# Design review: an antibody Fv against a Cantharellales cupin protein

The target is an (S)-ureidoglycine aminohydrolase cupin domain-containing protein from Cantharellales, possibly a single domain of it: MRGGQLTISWLRITLIAIKLPVTNQINAGAQANFPLPNIGPGAALDDVFTSKDEDKPISGGLFTMVKADEPLVYTYGYHELKIILEGEIHLEDAAKPGEVIKAKAGDVLRIEKGTTVKFTSPTQGKGV

The starting binder is an Fv with a heavy chain (HC) and a light chain (LC): VH: QVQLQESGPGLVKPSETLSLTCTVSGFSRRLLNVHWVRQAPGKGLEWLGVISKFRKADYNTPFTSRLTISVDTSKNQFSLKLSSVTAADTAVYYCARELPQGLEHWGQGTLVTVSS VL: EIVLTQSPDFQSVTPKEKVTITCRASQSVLLLLHWYQQKPDQSPKLLIKHVSQLQSGIPSRFSGSGSGTDFTLTINSLEAEDAATYYCQQLYSTKSTFGQGTKLEIK

Modelled complex:
């Protein structure tokens, strides 16, 4: 009599139990289209994204300059890496007057926390 | 245009905690440094502390044991808590937004009276 | 702590006169020295940042000068509406400080 022999098959489904939501984001066309509020003489700035990590947060944003009669003066309360995307931006450390860094498209800058920088442009510039 | 507004109880009992909120409106996608400043009646401006967009606070030295400044970035809200208050803490309390490296935008201030 | 000492504490002045207010820092603050005007029952208003940069909308009779430890606010040809208390502030340190204030009154 072969009727109802029950065979229990153990199907091992190894699901990684945690699928975190994908939080990756894009702001498409941001270099050309992201609106930037004015923050000073010929200068506009805003953050596009800021991480939510409380221990080691990071912001990515856009910065623009046009020629103006006065420099933008800014003191950094944080470390910053910046790349120039367009034109040129001139930087002078206020503690080292006369030592002007003339950054152009493609240049990468490191600005140390505690530095006071005078920003100018002879024409216009944009960085991230 | 960016506006800041302080809010909280106008009267606080001695030894209790003064708690204030600064709400930023108008528009600012960037949370720059926000400062708290107070002014006792008939007195000058007294800097209390600052909080950066990275949630790092610094305080005026006499207040380091009593003062906490925090931010809720989802609501553009900044908080001040001052514990163990006395009559000497009676003042108008201001929040002010730094841009760039000057306090360009100030709230109207809120008077807090410490009285039994 | 960086102490800012203003002089004078109080000055009674006649309209059209030139007024000079000084601010001395206990140590160098580079160019990170700002000036505020506060009228009675109002919030402070930023006049000048970074020693000499006049804020938009501030009359050209206001000017600032100095560097390092010694700074000056000048009102050239005082007007009645300039009666107020003036404060200097340093933002060089992460722990900011204000001067004690200079009150100007009109004679």
């Amino acid at each position: 009599m072969r009727g109802g022999q029950l065979t229990i098959s153990w199907l091992r489904i190894t699901l990684i139990a945690i699928k975190l939501p994908v939080t990756n984001q894009i702001n498409a066309g941001a270099q050309a289209n992201f609106p930037l509020p004015n923050i000073g003489p010929g200068a506009a700035l805003d953050d596009v994204f800021t991480s939510k990590d409380e221990d080691k947060p990071i912001s990515g944003g856009l910065f623009t300059m046009v020629k103006a009669d006065e420099p933008l003066v800014y003191t950094y309360g944080y470390h910053e890496l910046k790349i120039i995307l367009e034109g040129e931006i001139h930087l002078e450390d206020a503690a080292k007057p006369g030592e002007v860094i003339k950054a152009k498209a493609g240049d990468v800058l490191r600005i140390e926390k505690g530095t006071t920088v005078k920003f100018t442009s002879p024409t216009q510039g944009k960085g991230v | 245009q960016v506006q800041l507004q302080e809010s909280g109880p106008g009267l606080v009992k001695p030894s209790e905690t003064l708690s204030l909120t600064c709400t930023v409106s108008g528009f600012s996608r960037r949370l720059l440094n926000v400062h708290w400043v107070r002014q006792a009646p008939g007195k000058g401006l007294e800097w209390l502390g600052v909080i950066s967009k990275f949630r790092k606070a610094d305080y005026n030295t006499p207040f380091t044991s009593r003062l906490t400044i925090s931010v809720d970035t989802s609501k553009n809200q900044f908080s001040l808590k001052l514990s163990s208050v006395t009559a000497a803490d009676t003042a108008v309390y201001y929040c002010a937004r730094e841009l760039p490296q000057g306090l360009e935008h100030w709230g109207q201030g809120t008077l807090v009276t410490v009285s039994s | 702590e960086i102490v800012l000492t203003q002089s004078p504490d109080f000055q009674s002045v006649t309209p059209k006169e030139k007024v000079t207010i000084t601010c001395r820092a206990s140590q160098s603050v580079l160019l990170l020295l700002h000036w505020y005007q506060q009228k009675p029952d109002q919030s402070p208003k930023l006049l000048i940042k970074h020693v000499s940069q006049l804020q938009s909308g501030i009359p050209s009779r206001f000017s600032g000068s100095g560097s390092g430890t010694d700074f000056t606010l000048t009102i050239n040809s005082l007007e009645a509406e300039d009666a107020a208390t003036y404060y200097c502030q340093q933002l060089y340190s992460t722990k900011s400080t204000f001067g004690q204030g200079t009150k100007l009154e009109i004679k």

The modelled site spans strands and loops. It includes hydrophobic I39 and L45, acidic D46 and D47, the stretch from T50 to S59, the strand from L72 to T75, and nearby A94, A95, T116 and K118.

Numbering is sequential along each chain and follows no antibody scheme. Binder residues carry HC or LC, and residues without a prefix belong to the target. All structures and binding outcomes here come from computation, and none has been measured.

## The heavy-chain loops

The first mutant changes HC R to A at position 29, in CDR-H1. The starting design cannot be placed reliably on the target, so the arginine's partners are unknown. Following this mutation, the complex shows impaired predicted binding. The mutant has no dependable pose either, leaving the loss without a structural explanation. The start remains the working design.

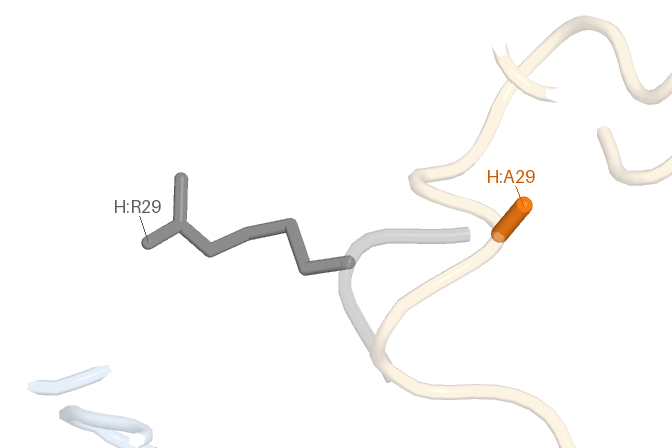
HC R to A at position 29, with the old binder laid onto the new pose and no target residue near enough to draw; close-ups show old side chains in gray, new ones in orange and target residues in blue. Dashes in these pictures mark polar contacts in a single prediction; the description keeps to bonds found in a majority of the models.

In CDR-H2, the next mutant changes HC K to L at position 53, whose contacts are likewise unknown. The complex bearing this mutation is predicted to be looser than with the working design. Its placement stays uncertain. Losing a charged, hydrogen-bonding side chain may be the cost, and the lysine is retained.

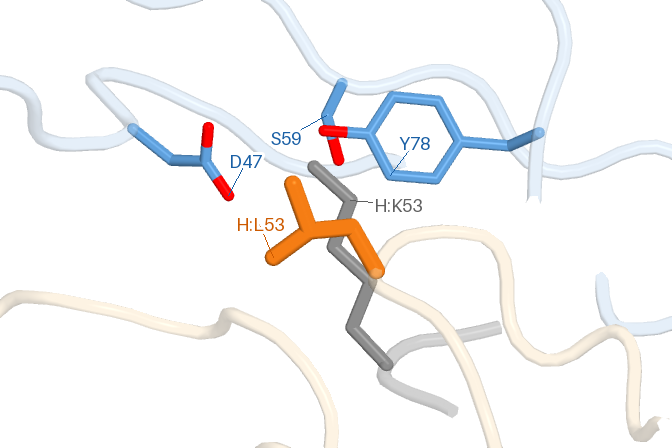
HC K to L at position 53, with target D47, S59 and Y78.

In CDR-H3, HC Q to N at position 101 shortens an amide side chain that has no assignable partners. As a result, predicted affinity toward the target is gained. The binder now takes a well-defined pose, in which HC N101 lies against Y74 and T75 and hydrogen-bonds to the T75 backbone. With one methylene fewer, the amide probably meets the strand at a better distance and has less flexibility to lose. This mutant becomes the working design.

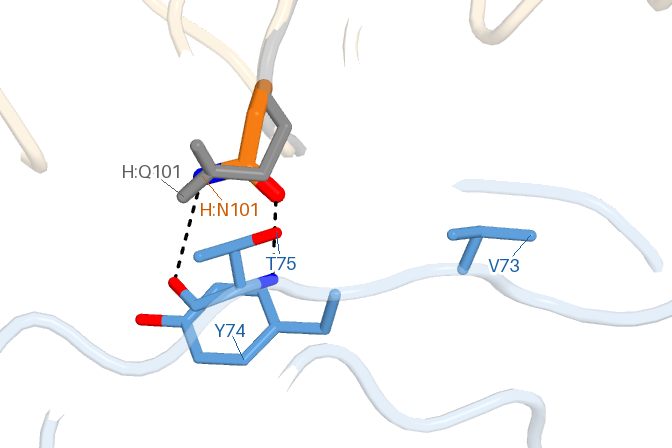
HC Q to N at position 101, with target V73, Y74 and T75.

## CDR-L2 opposite V73

LC H to W at position 50 replaces a histidine that rests against V73. Assuming the binder acquires this mutation, the complex is expected to be less stable. The pose becomes uncertain, so no new contacts can be assigned. The larger indole may fit poorly beside the strand, and it is not adopted.

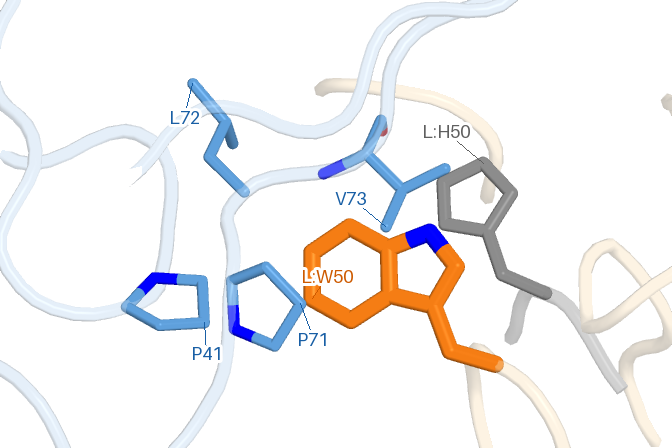
LC H to W at position 50, with target P41, P71, L72 and V73.

LC H to M at position 50 exchanges the same V73-facing ring for a flexible, nonpolar chain. Following this mutation, the complex shows greatly impaired predicted binding. Again the binder cannot be placed with confidence. Methionine is smaller than tryptophan yet fares worse, so volume alone is not the explanation, and shape or flexibility may contribute. The working design is unchanged.

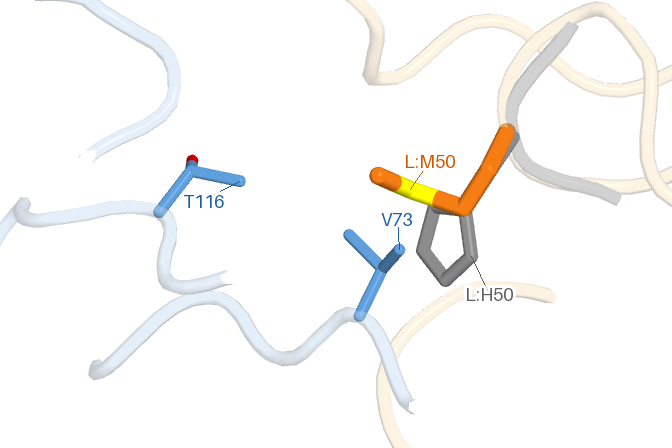
LC H to M at position 50, with the mutant laid onto the earlier design's pose beside target V73 and T116.

## CDR-H1 and the surface around I39

HC L to F at position 32 alters a leucine that has no consistent contact with the target. The complex bearing this mutation is predicted to be tighter than with the working design. HC F32 reaches I39 and L45, suggesting that the ring covers hydrophobic surface that leucine leaves exposed. Elsewhere, HC L99 meets I39, HC R30 hydrogen-bonds to Y74 and HC K53 to S59, while HC R29 loses a salt bridge with D46. The phenylalanine is carried forward.

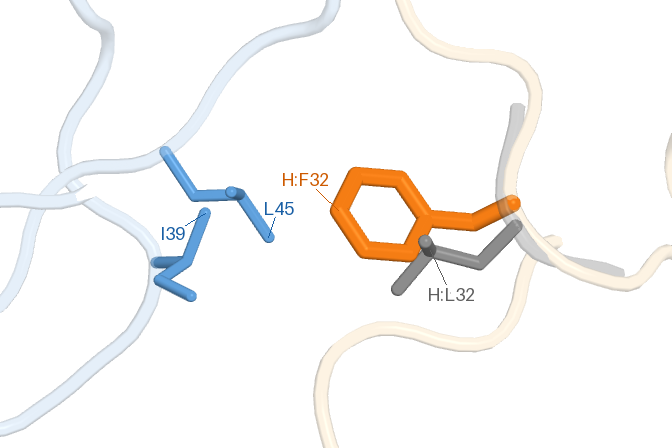
HC L to F at position 32, with target I39 and L45.

## CDR-L1 between T75 and A94

LC L to S at position 32 puts a small polar residue in place of a leucine that touches T116. As a result, the binder gains predicted affinity. LC S32 hydrogen-bonds to T75, and neighboring LC L31 picks up contact with A94. A hydroxyl plausibly suits this threonine-lined surface, and the smaller side chain may let the loop settle closer. The serine joins the working design.

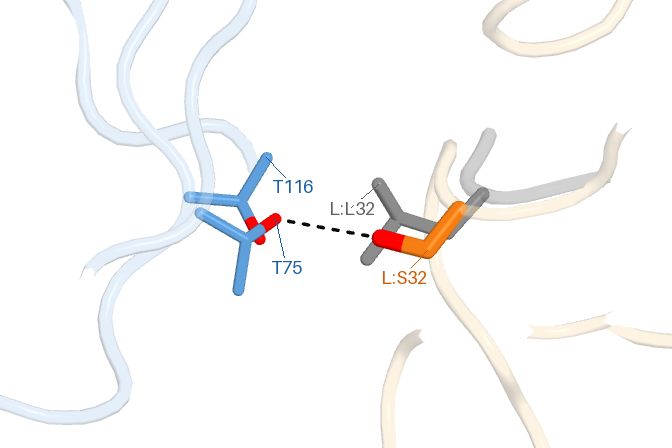
LC L to S at position 32, with target T75 and T116.

LC L to G at position 31 removes a side chain that sits against V73, A94 and K118. With this mutation, the complex is expected to be less stable. The glycine makes no lasting contact, and a new hydrogen bond from LC H50 to the V73 backbone does not compensate. Lost nonpolar burial is the likely cause, perhaps together with a more mobile loop. LC L31 stays.

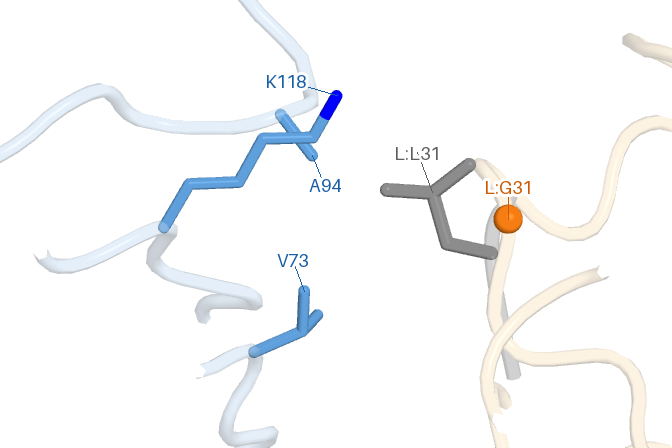
LC L to G at position 31, with target V73, A94 and K118.

## CDR-H1 at D46 and D47

HC R to V at position 30 replaces an arginine that lies along L45, D46 and D47. It forms a salt bridge with D47 and hydrogen bonds to Y74 and Y78, while its backbone bonds to D46. Following this mutation, the complex shows essentially unchanged predicted binding.

HC V30 touches P37 and D46 and keeps the backbone bond. HC R29 trades its own backbone bond to D46 for a salt bridge, HC P100 meets I39, and LC H50 bonds to the V73 backbone, although HC K53 loses its bond to S59. These adjustments may offset the missing arginine. With no clear gain, the working design keeps HC R30.

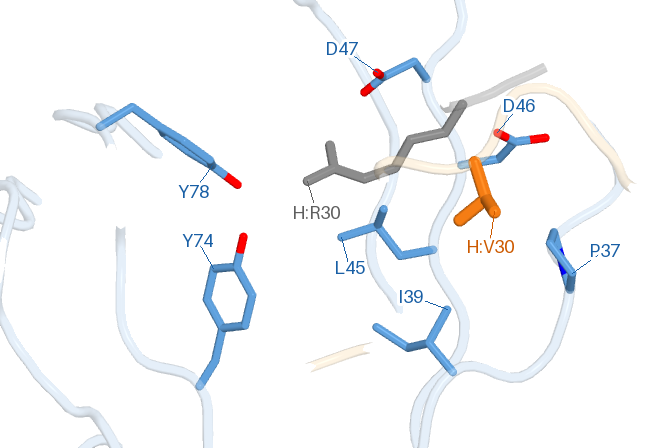
HC R to V at position 30, with target P37, L45, D46, D47, Y74 and Y78.

## The light chain along E70 to T75

LC S to F at position 32 swaps the hydroxyl that bonds to T75 for an aromatic ring. The complex bearing this mutation is predicted to be far looser than with the working design. No reliable pose remains. Serine outperforms both leucine and phenylalanine here, which suggests little room for a bulky hydrophobic group, and it is retained.

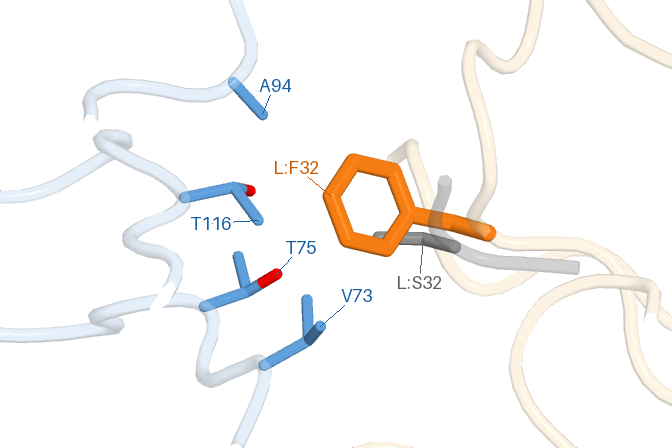
LC S to F at position 32, with target V73, T75, A94 and T116.

In CDR-L2, LC Q to R at position 53 replaces a glutamine that contacts E70 and hydrogen-bonds to the P71 backbone. As a result, predicted affinity is lost. Despite its positive charge, the arginine forms no salt bridge with E70 and lies against P41 instead, while LC L31 loses touch with K118. The amide's fit to the backbone seems more useful than a possible charge pair, so LC Q53 stays.

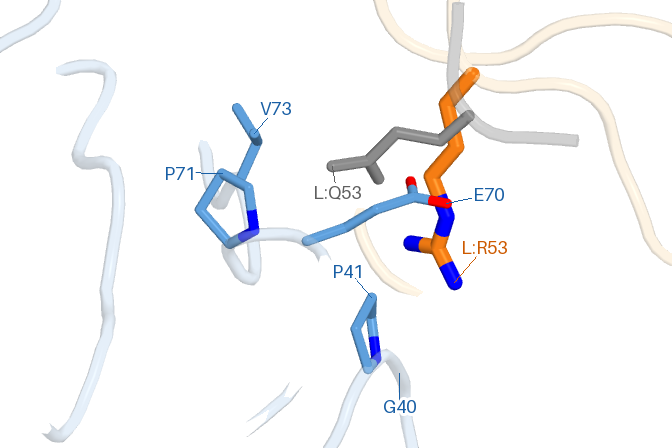
LC Q to R at position 53, with target P41, E70, P71 and V73.

The next mutant combines LC H to A at position 50 with LC L to N at position 91, in CDR-L3. The histidine rests against V73, and the leucine only grazes T75. Assuming the binder acquires both mutations, the complex is expected to be more stable.

LC A50 still touches V73, and LC N91 remains at the fringe of T75. HC P100 gains contact with I39 and L72, and HC R29 with D46, while LC S32 loses its hydrogen bond to T75. A smaller residue at LC position 50 may let CDR-H3 approach more closely, consistent with the tryptophan and methionine results. Neither mutation is tested alone, however, so the credit cannot be divided. Both enter the working design.

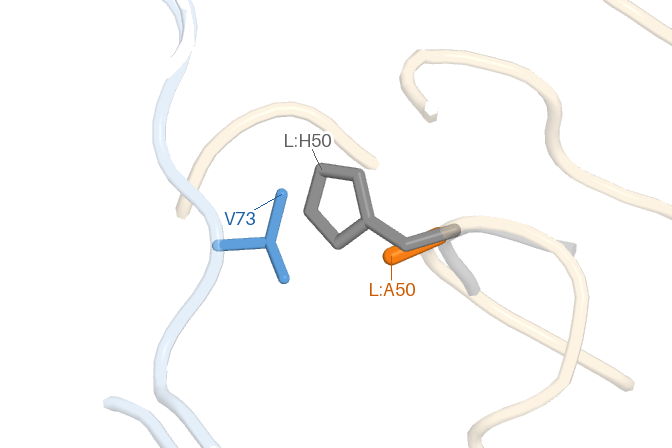
LC H to A at position 50, one of the paired mutations, with target V73.

## The interface across both chains

HC R to A at position 29 is now made in the current working design. Here the arginine contacts F34, D46 and D47, hydrogen-bonds to the V48 backbone, and bonds through its own backbone to D46. Following this mutation, the complex shows severely impaired predicted binding.

The alanine has no stable partner. HC S28 loses its contact with P37 and its bond to D46, and HC R30 leaves L45. New contacts from HC L31 to D47, and from HC K53 and HC F54 to Y78, do not make up the difference. The arginine probably holds CDR-H1 in position, which would also fit the loss seen in the starting design. It is kept.

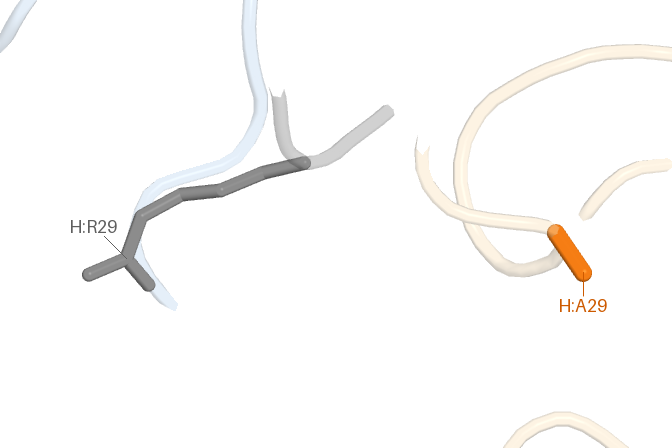
HC R to A at position 29, with the old binder laid onto the new pose and no target residue within drawing range.

Another mutant pairs HC K to E at position 56 with LC L to Y at position 30. The CDR-H2 lysine just brushes E54, and the CDR-L1 leucine sits against A94 and A95. The complex bearing these mutations is predicted to be much looser than with the working design.

HC E56 forms a salt bridge with K113, and LC Y30 contacts A94 and T116. HC F54 meets Y78, and new hydrogen bonds link HC N101 to V73 and LC N91 to T75. In CDR-H1, however, HC S28 leaves P37, HC R29 loses its backbone bond to D46, and HC R30 its bond to Y74. The binder appears to shift at that loop's expense, though either mutation could be responsible. Neither is carried forward.

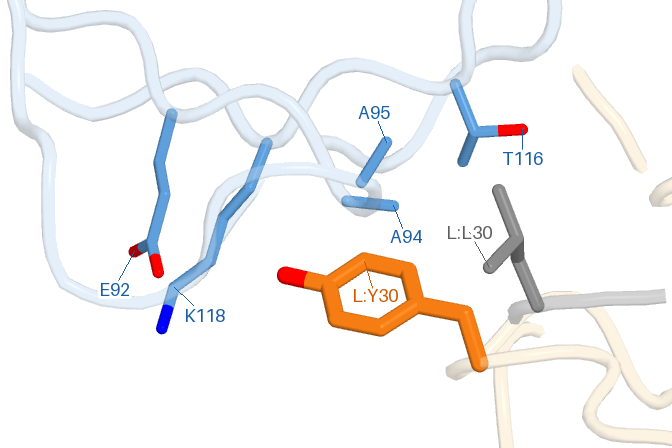
LC L to Y at position 30, one of the paired mutations, with target E92, A94, A95, T116 and K118.

HC N to R at position 101 replaces the asparagine that lies against Y74 and T75 and bonds to the T75 backbone. As a result, a great deal of predicted affinity is lost. The binder no longer has a trustworthy placement. Both glutamine and arginine fare worse than asparagine, suggesting that this position needs a short side chain as well as the ability to hydrogen-bond. HC N101 stays.

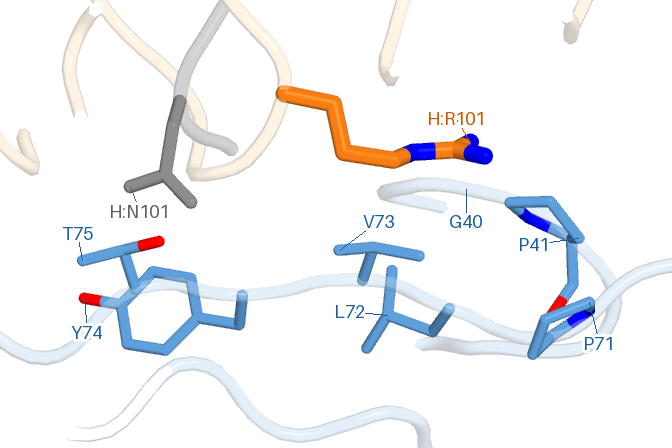
HC N to R at position 101, with the mutant laid onto the earlier design's pose near target G40, P41 and P71 to T75.

## The whole interface

The best design overall carries HC L to F at position 32, HC Q to N at position 101, LC L to S at position 32, LC H to A at position 50 and LC L to N at position 91. It is predicted to bind far better than the start, and its interface is modelled with confidence.

Its sequence is: VH: QVQLQESGPGLVKPSETLSLTCTVSGFSRRLFNVHWVRQAPGKGLEWLGVISKFRKADYNTPFTSRLTISVDTSKNQFSLKLSSVTAADTAVYYCARELPNGLEHWGQGTLVTVSS VL: EIVLTQSPDFQSVTPKEKVTITCRASQSVLLSLHWYQQKPDQSPKLLIKAVSQLQSGIPSRFSGSGSGTDFTLTINSLEAEDAATYYCQQNYSTKSTFGQGTKLEIK

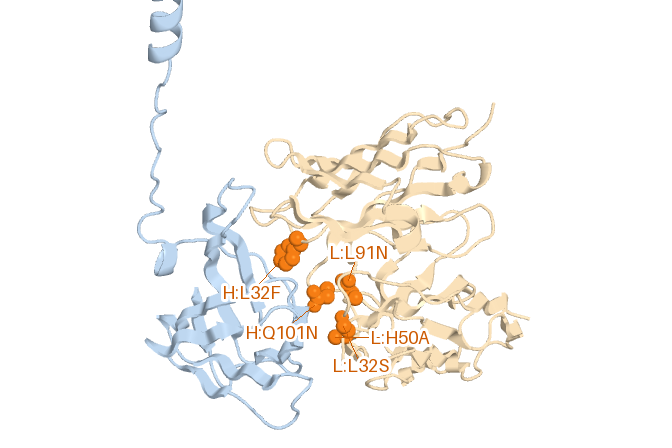
The whole final complex, with the target in pale blue, the binder in pale orange and side chains that differ from the start as orange spheres.

On the heavy chain, the predictions favor a short amide at position 101 against the T75 backbone, an aromatic ring at position 32 over I39 and L45, and arginine at position 29 beside D46 to V48. HC K53, which pairs with D47 and bonds to S59, is preferred over leucine. HC R30 is well connected, yet valine serves about equally. HC L99 and HC P100 help cover I39, HC F54 lies against T50 and P57 to S59, and HC R55 pairs with E54, but these positions are untested.

On the light chain, the predictions favor leucine at position 31 against V73, A94 and K118, a small polar residue at position 32, and glutamine at position 53 for the P71 backbone. LC A50 and LC N91 are supported only as a pair.

The predictions argue against long side chains at HC position 101, bulky hydrophobic ones at LC positions 32 and 50, and trimming away HC R29 or LC L31. They also disfavor arginine at LC position 53 and the combination of HC E56 with LC Y30. Overall, they favor compact residues facing the V73 to T75 strand, hydrophobic cover over I39 and L45, and a CDR-H1 that stays seated on D46.